# Side-chain edits in a nanobody against a halobacterial putative gamma-glutamylcyclotransferase

The target is a putative gamma-glutamylcyclotransferase from Halobacteria, or possibly one domain of it.

Target sequence: MDVFVYGTLTDPERVASVVSAYEFLAEATLHGLHRVDGRYPTLAPGGTVSGRVLRTQEVEALDAYEGVETGLYVRVSVPRDTPESDAAVAVYVGDPNSLGADAEWPGRGSFPERVRRFVRENEVVVRTRE

Starting nanobody: QVQLVESGGGLVQPGGSLRLSCAASGFTLSNDIMSWVRQAPGEGFEWVSSILLNGRVVDGDSAKGRFTTSRDDAKNTLYLQMSNLQPEDTGVYYCATGILGHFDDPDVSWGQGTQVTVSS

Folding the sequences together gives this model.
């Protein structure tokens, strides 16, 4: 799985504490979302954020680290715009109310439903630098 | 000068109950994410539960249906009500700032722990 990371998982020492095997593939920019800070970093609609693309097979370890089962973060698929691949990239988005972050997601329904709808209906894309 | 002090541990028979307390000083509990974490003898740390900044309680697998996390803002104290305790629940119970997977974060504060022993 390829993941766009923009917070604590941009640090190689932190990634090594979470997964046993990984590779940083590229520096990248996520378009259509920007970073906001709560107790931990998350994203909000609009703008851009710089980060890195991380590759690992240990999806369950990353989900546990981000608290996906408890709804602290949601993992969503975002298209990538790169000549080498059109495969999707995962992005973790934290619940602003749970994290105390100043972010509002448009629409109705649960936080995961709002995030997935926004990503699907807007041009949210990861672009890598060569 | 942040301090977290756990209490309420002890020896209990299988099926018994205990209420743990975590008294906080130097900060207001409701301004941070707070967690209960435990460590069995010879094991790593296991997340038990957290209370998030919106007040929502999220439980780990070991806590679901048996343990209840709450806080009393007037006393600046976090609680863990444990019921139907079993021998595998034996360990030292800690309160900490933050959530599972972030406990090696330098911004995490830990208490000294309180021992829970479940024995027939």
């Amino acid at each position: 799985m390829d993941v766009f990371v923009y917070g604590t998982l941009t640090d190689p020492e932190r990634v090594a504490s979470v997964v046993s095997a990984y590779e940083f593939l590229a520096e990248a920019t996520l378009h259509g979302l920007h970073r906001v800070d709560g107790r931990y970093p998350t994203l909000a609609p609009g703008g851009t954020v710089s980060g890195r693309v991380l590759r690992t097979q240990e999806v369950e370890a990353l989900d546990a680290y981000e608290g996906v089962e408890t709804g602290l973060y949601v993992r969503v698929s975002v298209p990538r715009d790169t000549p080498e691949s059109d495969a999707a990239v995962a992005v973790y988005v934290g619940d602003p109310n749970s994290l105390g972050a100043d972010a509002e997601w448009p629409g109705r329904g649960s936080f995961p439903e709002r995030v997935r709808r926004f990503v699907r209906e807007n041009e949210v894309v990861v672009r890598t630098r060569e | 000068q942040v301090q977290l002090v756990e209490s309420g541990g002890g020896l209990v028979q299988p099926g018994g109950s205990l209420r743990l307390s975590c008294a906080a000083s130097g900060f207001t509990l409701s301004n941070d994410i707070m967690s209960w974490v435990r460590q069995a003898p010879g094991e790593g740390f296991e997340w038990v539960s957290s209370i998030l900044l919106n007040g929502r309680v999220v439980d780990g697998d070991s806590a679901k249906g048996r343990f209840t996390t709450s806080r009393d803002d007037a006393k600046n104290t976090l609680y863990l009500q444990m019921s139907n305790l079993q021998p595998e629940d034996t360990g030292v119970y800690y309160c900490a700032t933050g959530i599972l997977g972030h406990f090696d974060d330098p911004d995490v504060s830990w208490g000294q722990g309180t021992q829970v022993t479940v024995s027939s």

The site combines helical residues, including R14, Y65, E66, T70 and N97 to L99, with loop residues such as R39, Y40 and L72. All structures and binding effects described here come from computation, not experiment. Numbering is sequential along each chain, not by an antibody scheme. Edits are always in the nanobody, and each variant is made from the baseline, the best design so far.

## 1. H102->R

Next to the starting design, the H102->R variant is predicted to bind better. In CDR3, arginine keeps histidine's packing on target Y40 and Y65, hydrogen-bonds to Y65 and forms a salt bridge with E66, probably thanks to its reach and charge. Binder D105 and D107 also gain salt bridges, to target R14 and R39 respectively. The edit enters the baseline.

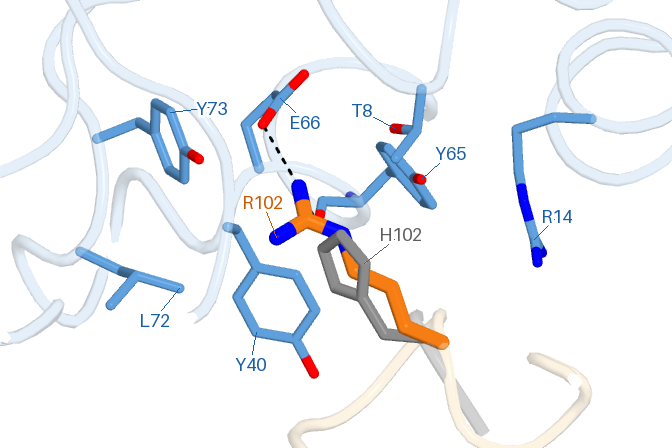
H102->R beside target Y40, Y65 and E66, with the old side chain gray, the new one orange and target residues blue. Throughout, dashed lines are the polar contacts of just the one model drawn; only those that persist from model to model count as bonds in the text.

## 2. L52->I + R102->K

The predicted outcome of L52->I + R102->K is a large loss of binding. No reliable pose emerges. Isoleucine may fit target L72 and S98 poorly, or lysine may fail to reproduce arginine's hydrogen bonds despite keeping its charge.

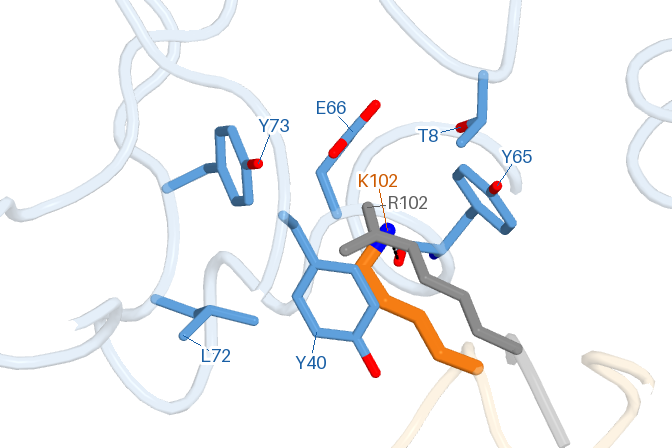
R102->K near target Y40, Y65 and E66.

## 3. D32->E + N54->D + I99->P + F103->L

Versus the baseline, D32->E + N54->D + I99->P + F103->L is probably the stronger binder. E32 keeps the salt bridge to target R39, and D54 the contacts with target N97. P99 still packs on target Y40 and L72 but loses a backbone hydrogen bond to Y40, while position 103 stays uninvolved. Proline may stiffen CDR3, though the contacts do not explain the gain. All four edits are carried forward.

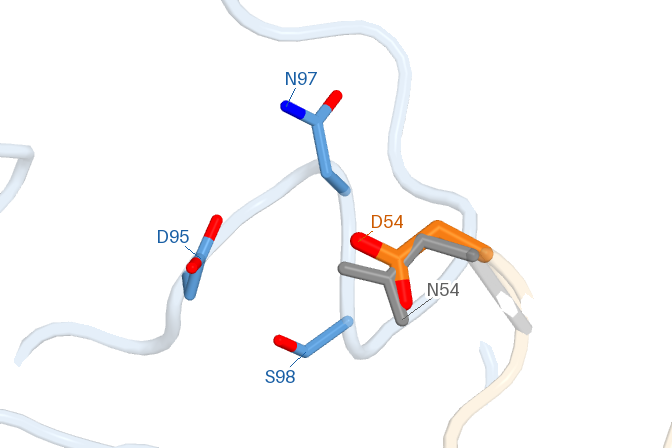
N54->D near target D95, N97 and S98.

## 4. E32->I + G101->F

The expected effect of E32->I + G101->F on affinity is strongly detrimental. The complex cannot be modelled with confidence. Isoleucine cannot form the salt bridge to target R39, and phenylalanine may crowd target A64 and Y65, which glycine only grazes.

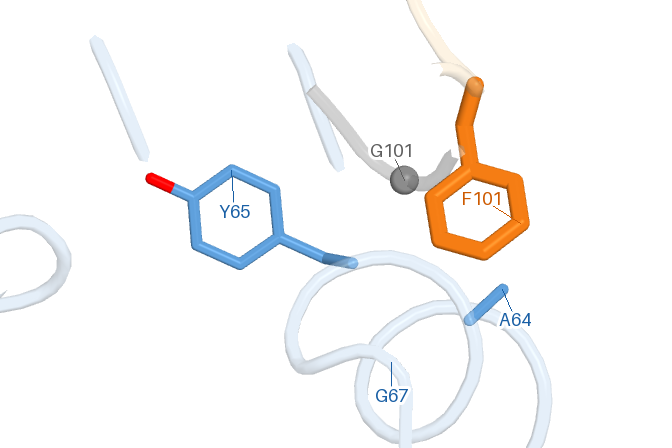
G101->F overlaid on the baseline pose, near target A64, Y65 and G67.

## 5. D54->T

With D54->T, the modelled interaction suffers greatly. Threonine still packs on target N97 but loses the backbone hydrogen bond to it, and binder L53 loses contact with target G100. A beta-branched side chain may distort this part of CDR2.

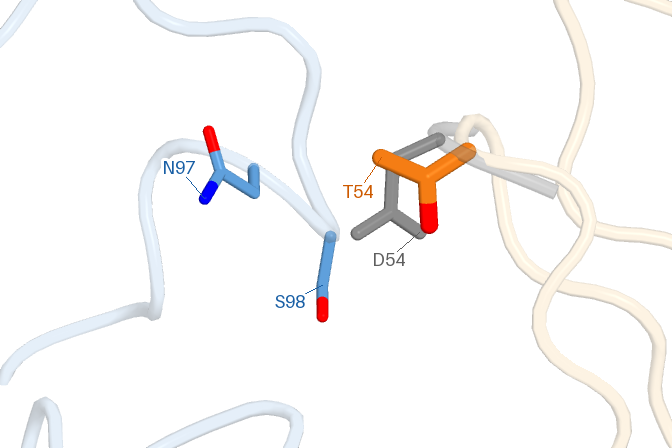
D54->T beside target N97 and S98.

## 6. L53->A + R56->S

The L53->A + R56->S variant is predicted to bind far worse than the baseline. Its placement is uncertain. Both CDR2 side chains shrink, plausibly sacrificing leucine's packing on target S98, L99 and G100 and arginine's hydrogen bonds to target T70 and S98.

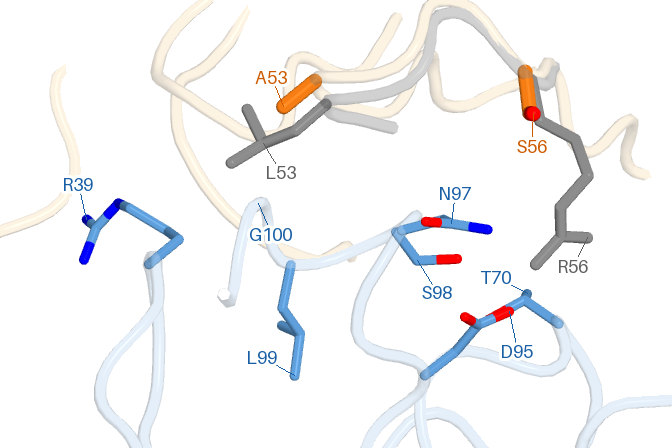
L53->A + R56->S overlaid on the baseline pose, near target T70, S98, L99 and G100.

## 7. I33->L + L52->Q + P99->R + G101->D

The computed outcome of I33->L + L52->Q + P99->R + G101->D is a steep loss of binding. No dependable pose is found. Baseline I33 and P99 both rest on target Y40 and L72, so reshaping one and charging the other may disrupt a nonpolar patch. The other two edits could also contribute.

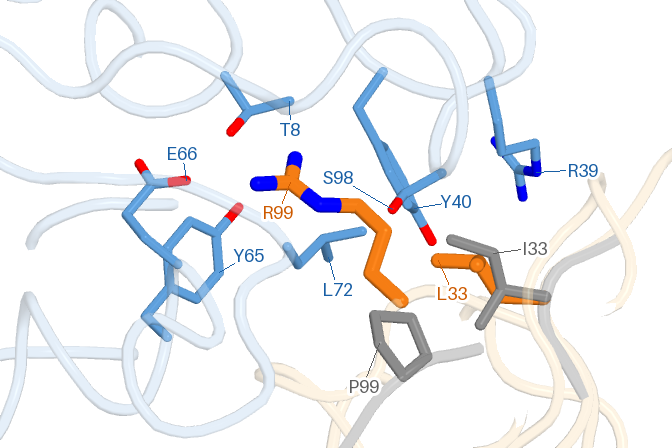
P99->R and I33->L overlaid on the baseline pose, near target R39, Y40 and L72.

## 8. L29->I + L52->F

L29->I + L52->F is probably a stronger binder than the baseline. Phenylalanine packs on target L72 as well as S98, whereas L52 had come to reach only S98. Binder R102 also regains a hydrogen bond to the backbone of target Y65. Position 29 has no stable contact either way, so the larger ring is the likelier cause, although it is not tested alone. Both edits join the baseline.

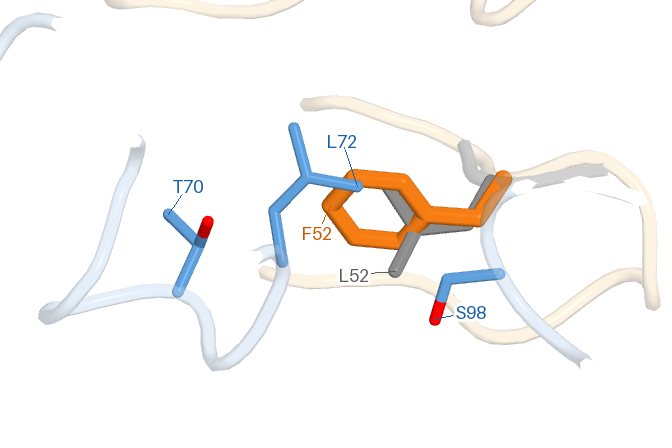
L52->F beside target T70, L72 and S98.

## 9. L53->T + D54->S + R56->S + D104->N

The expected effect of L53->T + D54->S + R56->S + D104->N on affinity is sharply negative. T53 hydrogen-bonds to the target backbone at N97, S98 and G100 but gives up leucine's packing on R39, L99 and G100. S56 loses arginine's hydrogen bonds, S54 still touches target N97, and position 104 remains uninvolved. The new polar contacts apparently cannot offset the losses.

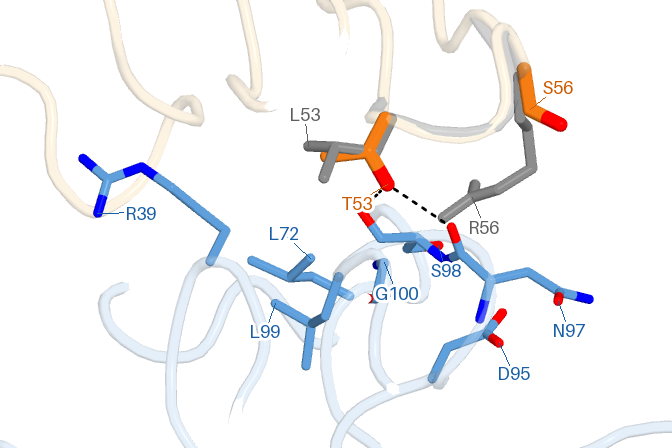
L53->T and R56->S near target R39, N97, S98, L99 and G100.

## 10. L53->E + V58->H + G101->I + R102->F

The modelled interaction suffers badly with L53->E + V58->H + G101->I + R102->F. No convincing complex forms. Phenylalanine cannot pair with target E66, glutamate brings charge near target L99, and the other edits add bulk beside target T70 and Y65. Any of these could be responsible.

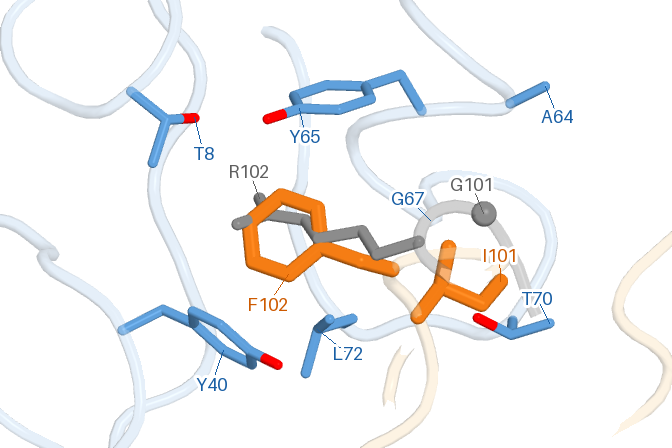
R102->F and G101->I overlaid on the baseline pose, near target Y40, A64 and Y65.

## 11. N31->S

The N31->S variant is predicted to bind about as well as the baseline. Either side chain only brushes target R39, suggesting that this CDR1 position is peripheral. The baseline keeps N31.

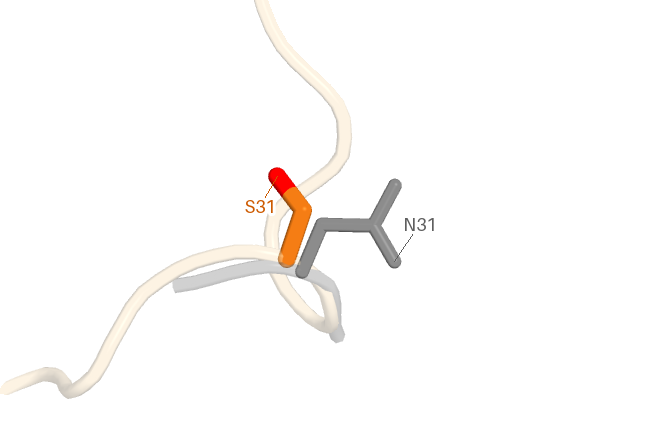
N31->S, with no target residue close enough to draw.

## 12. R102->S

The predicted outcome of R102->S is a major loss of binding. Serine makes no lasting contact, and the pose shifts. This single edit suggests that arginine anchors CDR3 through target Y40, Y65 and E66.

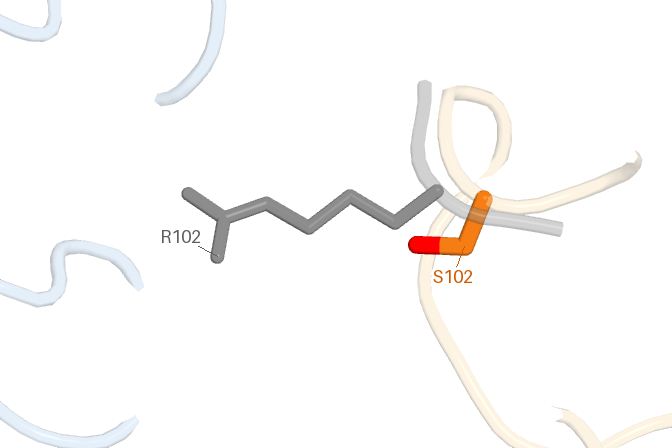
R102->S with the baseline binder overlaid on the new pose and no target residue close enough to draw.

## 13. E32->D + F52->T + P99->R + D105->E

E32->D + F52->T + P99->R + D105->E is probably a much weaker binder than the baseline. Both acidic swaps keep their salt bridges, but T52 loses target L72. R99 gains a salt bridge to target E66 and a hydrogen bond to the Y65 backbone, while binder R102 loses its own bond to that backbone. The arginines may compete, and binder D54 now sits unfavorably near target D95.

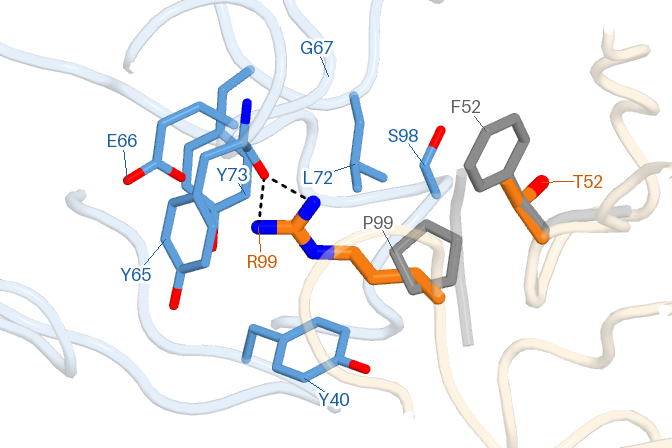
P99->R and F52->T near target Y40, Y65, E66, L72 and S98.

## 14. G101->S

The expected effect of G101->S on affinity is detrimental. Serine adds packing on target Y65 and a hydrogen bond to its backbone, so the contacts do not explain the result. CDR3 may need glycine's conformational freedom here.

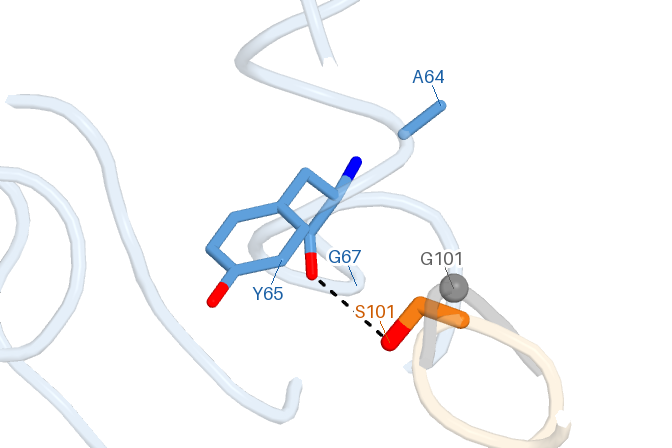
G101->S beside target A64, Y65 and G67.

## 15. R56->M

With R56->M, the computed interaction suffers severely. The binder finds no well-defined pose. Methionine is long but cannot donate arginine's hydrogen bonds to target S98 and the T70 backbone, which suggests that length alone is insufficient.

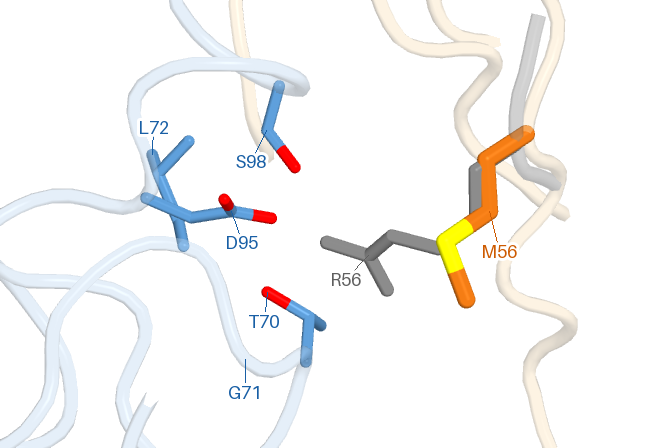
R56->M overlaid on the baseline pose, near target T70, D95 and S98.

## 16. D54->A + R56->K + G98->Q + P106->Y

Next to the baseline, D54->A + R56->K + G98->Q + P106->Y is predicted to bind much worse. K56 only skims target T70, losing arginine's hydrogen bonds. A54 gains a backbone hydrogen bond to target N97, Q98 bonds to target Y40, and position 106 stays marginal. Losing R56 is a plausible cause, though not an isolated one.

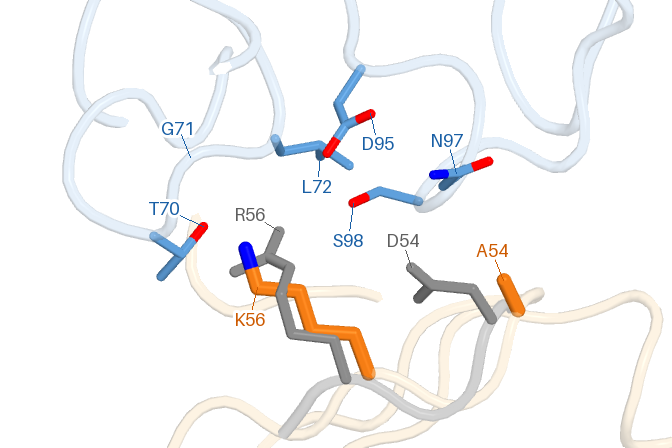
R56->K and D54->A near target T70, N97 and S98.

## 17. E32->R + F52->L + R102->Y + D107->G

The modelled outcome of E32->R + F52->L + R102->Y + D107->G is a large loss of binding. No trustworthy pose results. The edits remove the acidic partners of target R39, put a like charge near it, shrink the contact with target L72 and leave target E66 without its arginine.

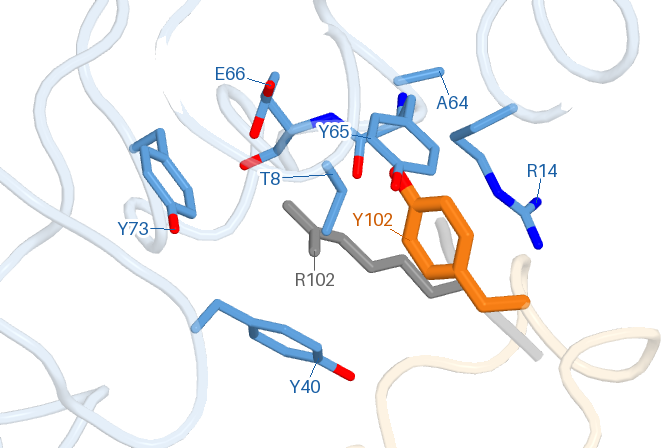
R102->Y overlaid on the baseline pose, near target Y40, Y65 and E66.

## The resulting design

The best design is variant 8, carrying L29->I + D32->E + L52->F + N54->D + I99->P + H102->R + F103->L. It is predicted to bind far better than the starting nanobody, with a confidently modelled interface.

Final sequence: QVQLVESGGGLVQPGGSLRLSCAASGFTISNEIMSWVRQAPGEGFEWVSSIFLDGRVVDGDSAKGRFTTSRDDAKNTLYLQMSNLQPEDTGVYYCATGPLGRLDDPDVSWGQGTQVTVSS

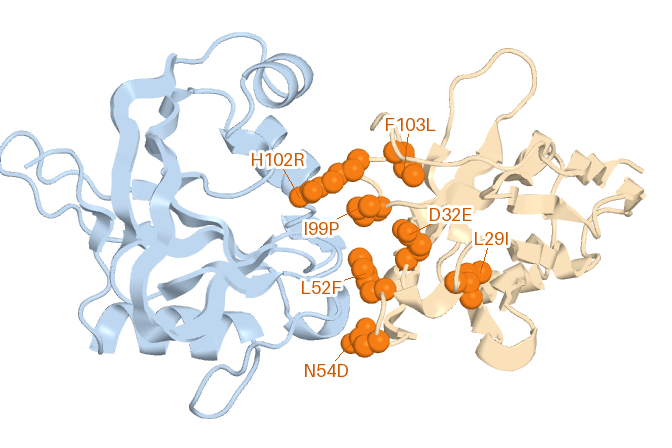
The final complex, with the target pale blue, the binder pale orange and side chains that differ from the start as orange spheres.

## What the target favors

The predictions favor arginine at binder positions 102 and 56, each supported by single edits. R102 spans target Y40, Y65 and E66, while R56 hydrogen-bonds to target T70 and S98. Every variant that replaces either arginine fares much worse, including those using lysine, although these carry other edits too.

The favored design also covers target Y40 and L72 with nonpolar I33 and P99, target L72 and S98 with F52, target L99 with L53, and target T70 with framework W47 and V58. Acidic E32 and D107 pair with target R39, and D105 with target R14. These preferences are less certain because none is tested alone.

The predictions argue against threonine in place of D54 and against replacing G101, even with serine. Extra hydrogen bonds are no guarantee of improvement, especially in variants that give up nonpolar packing or an anchoring arginine.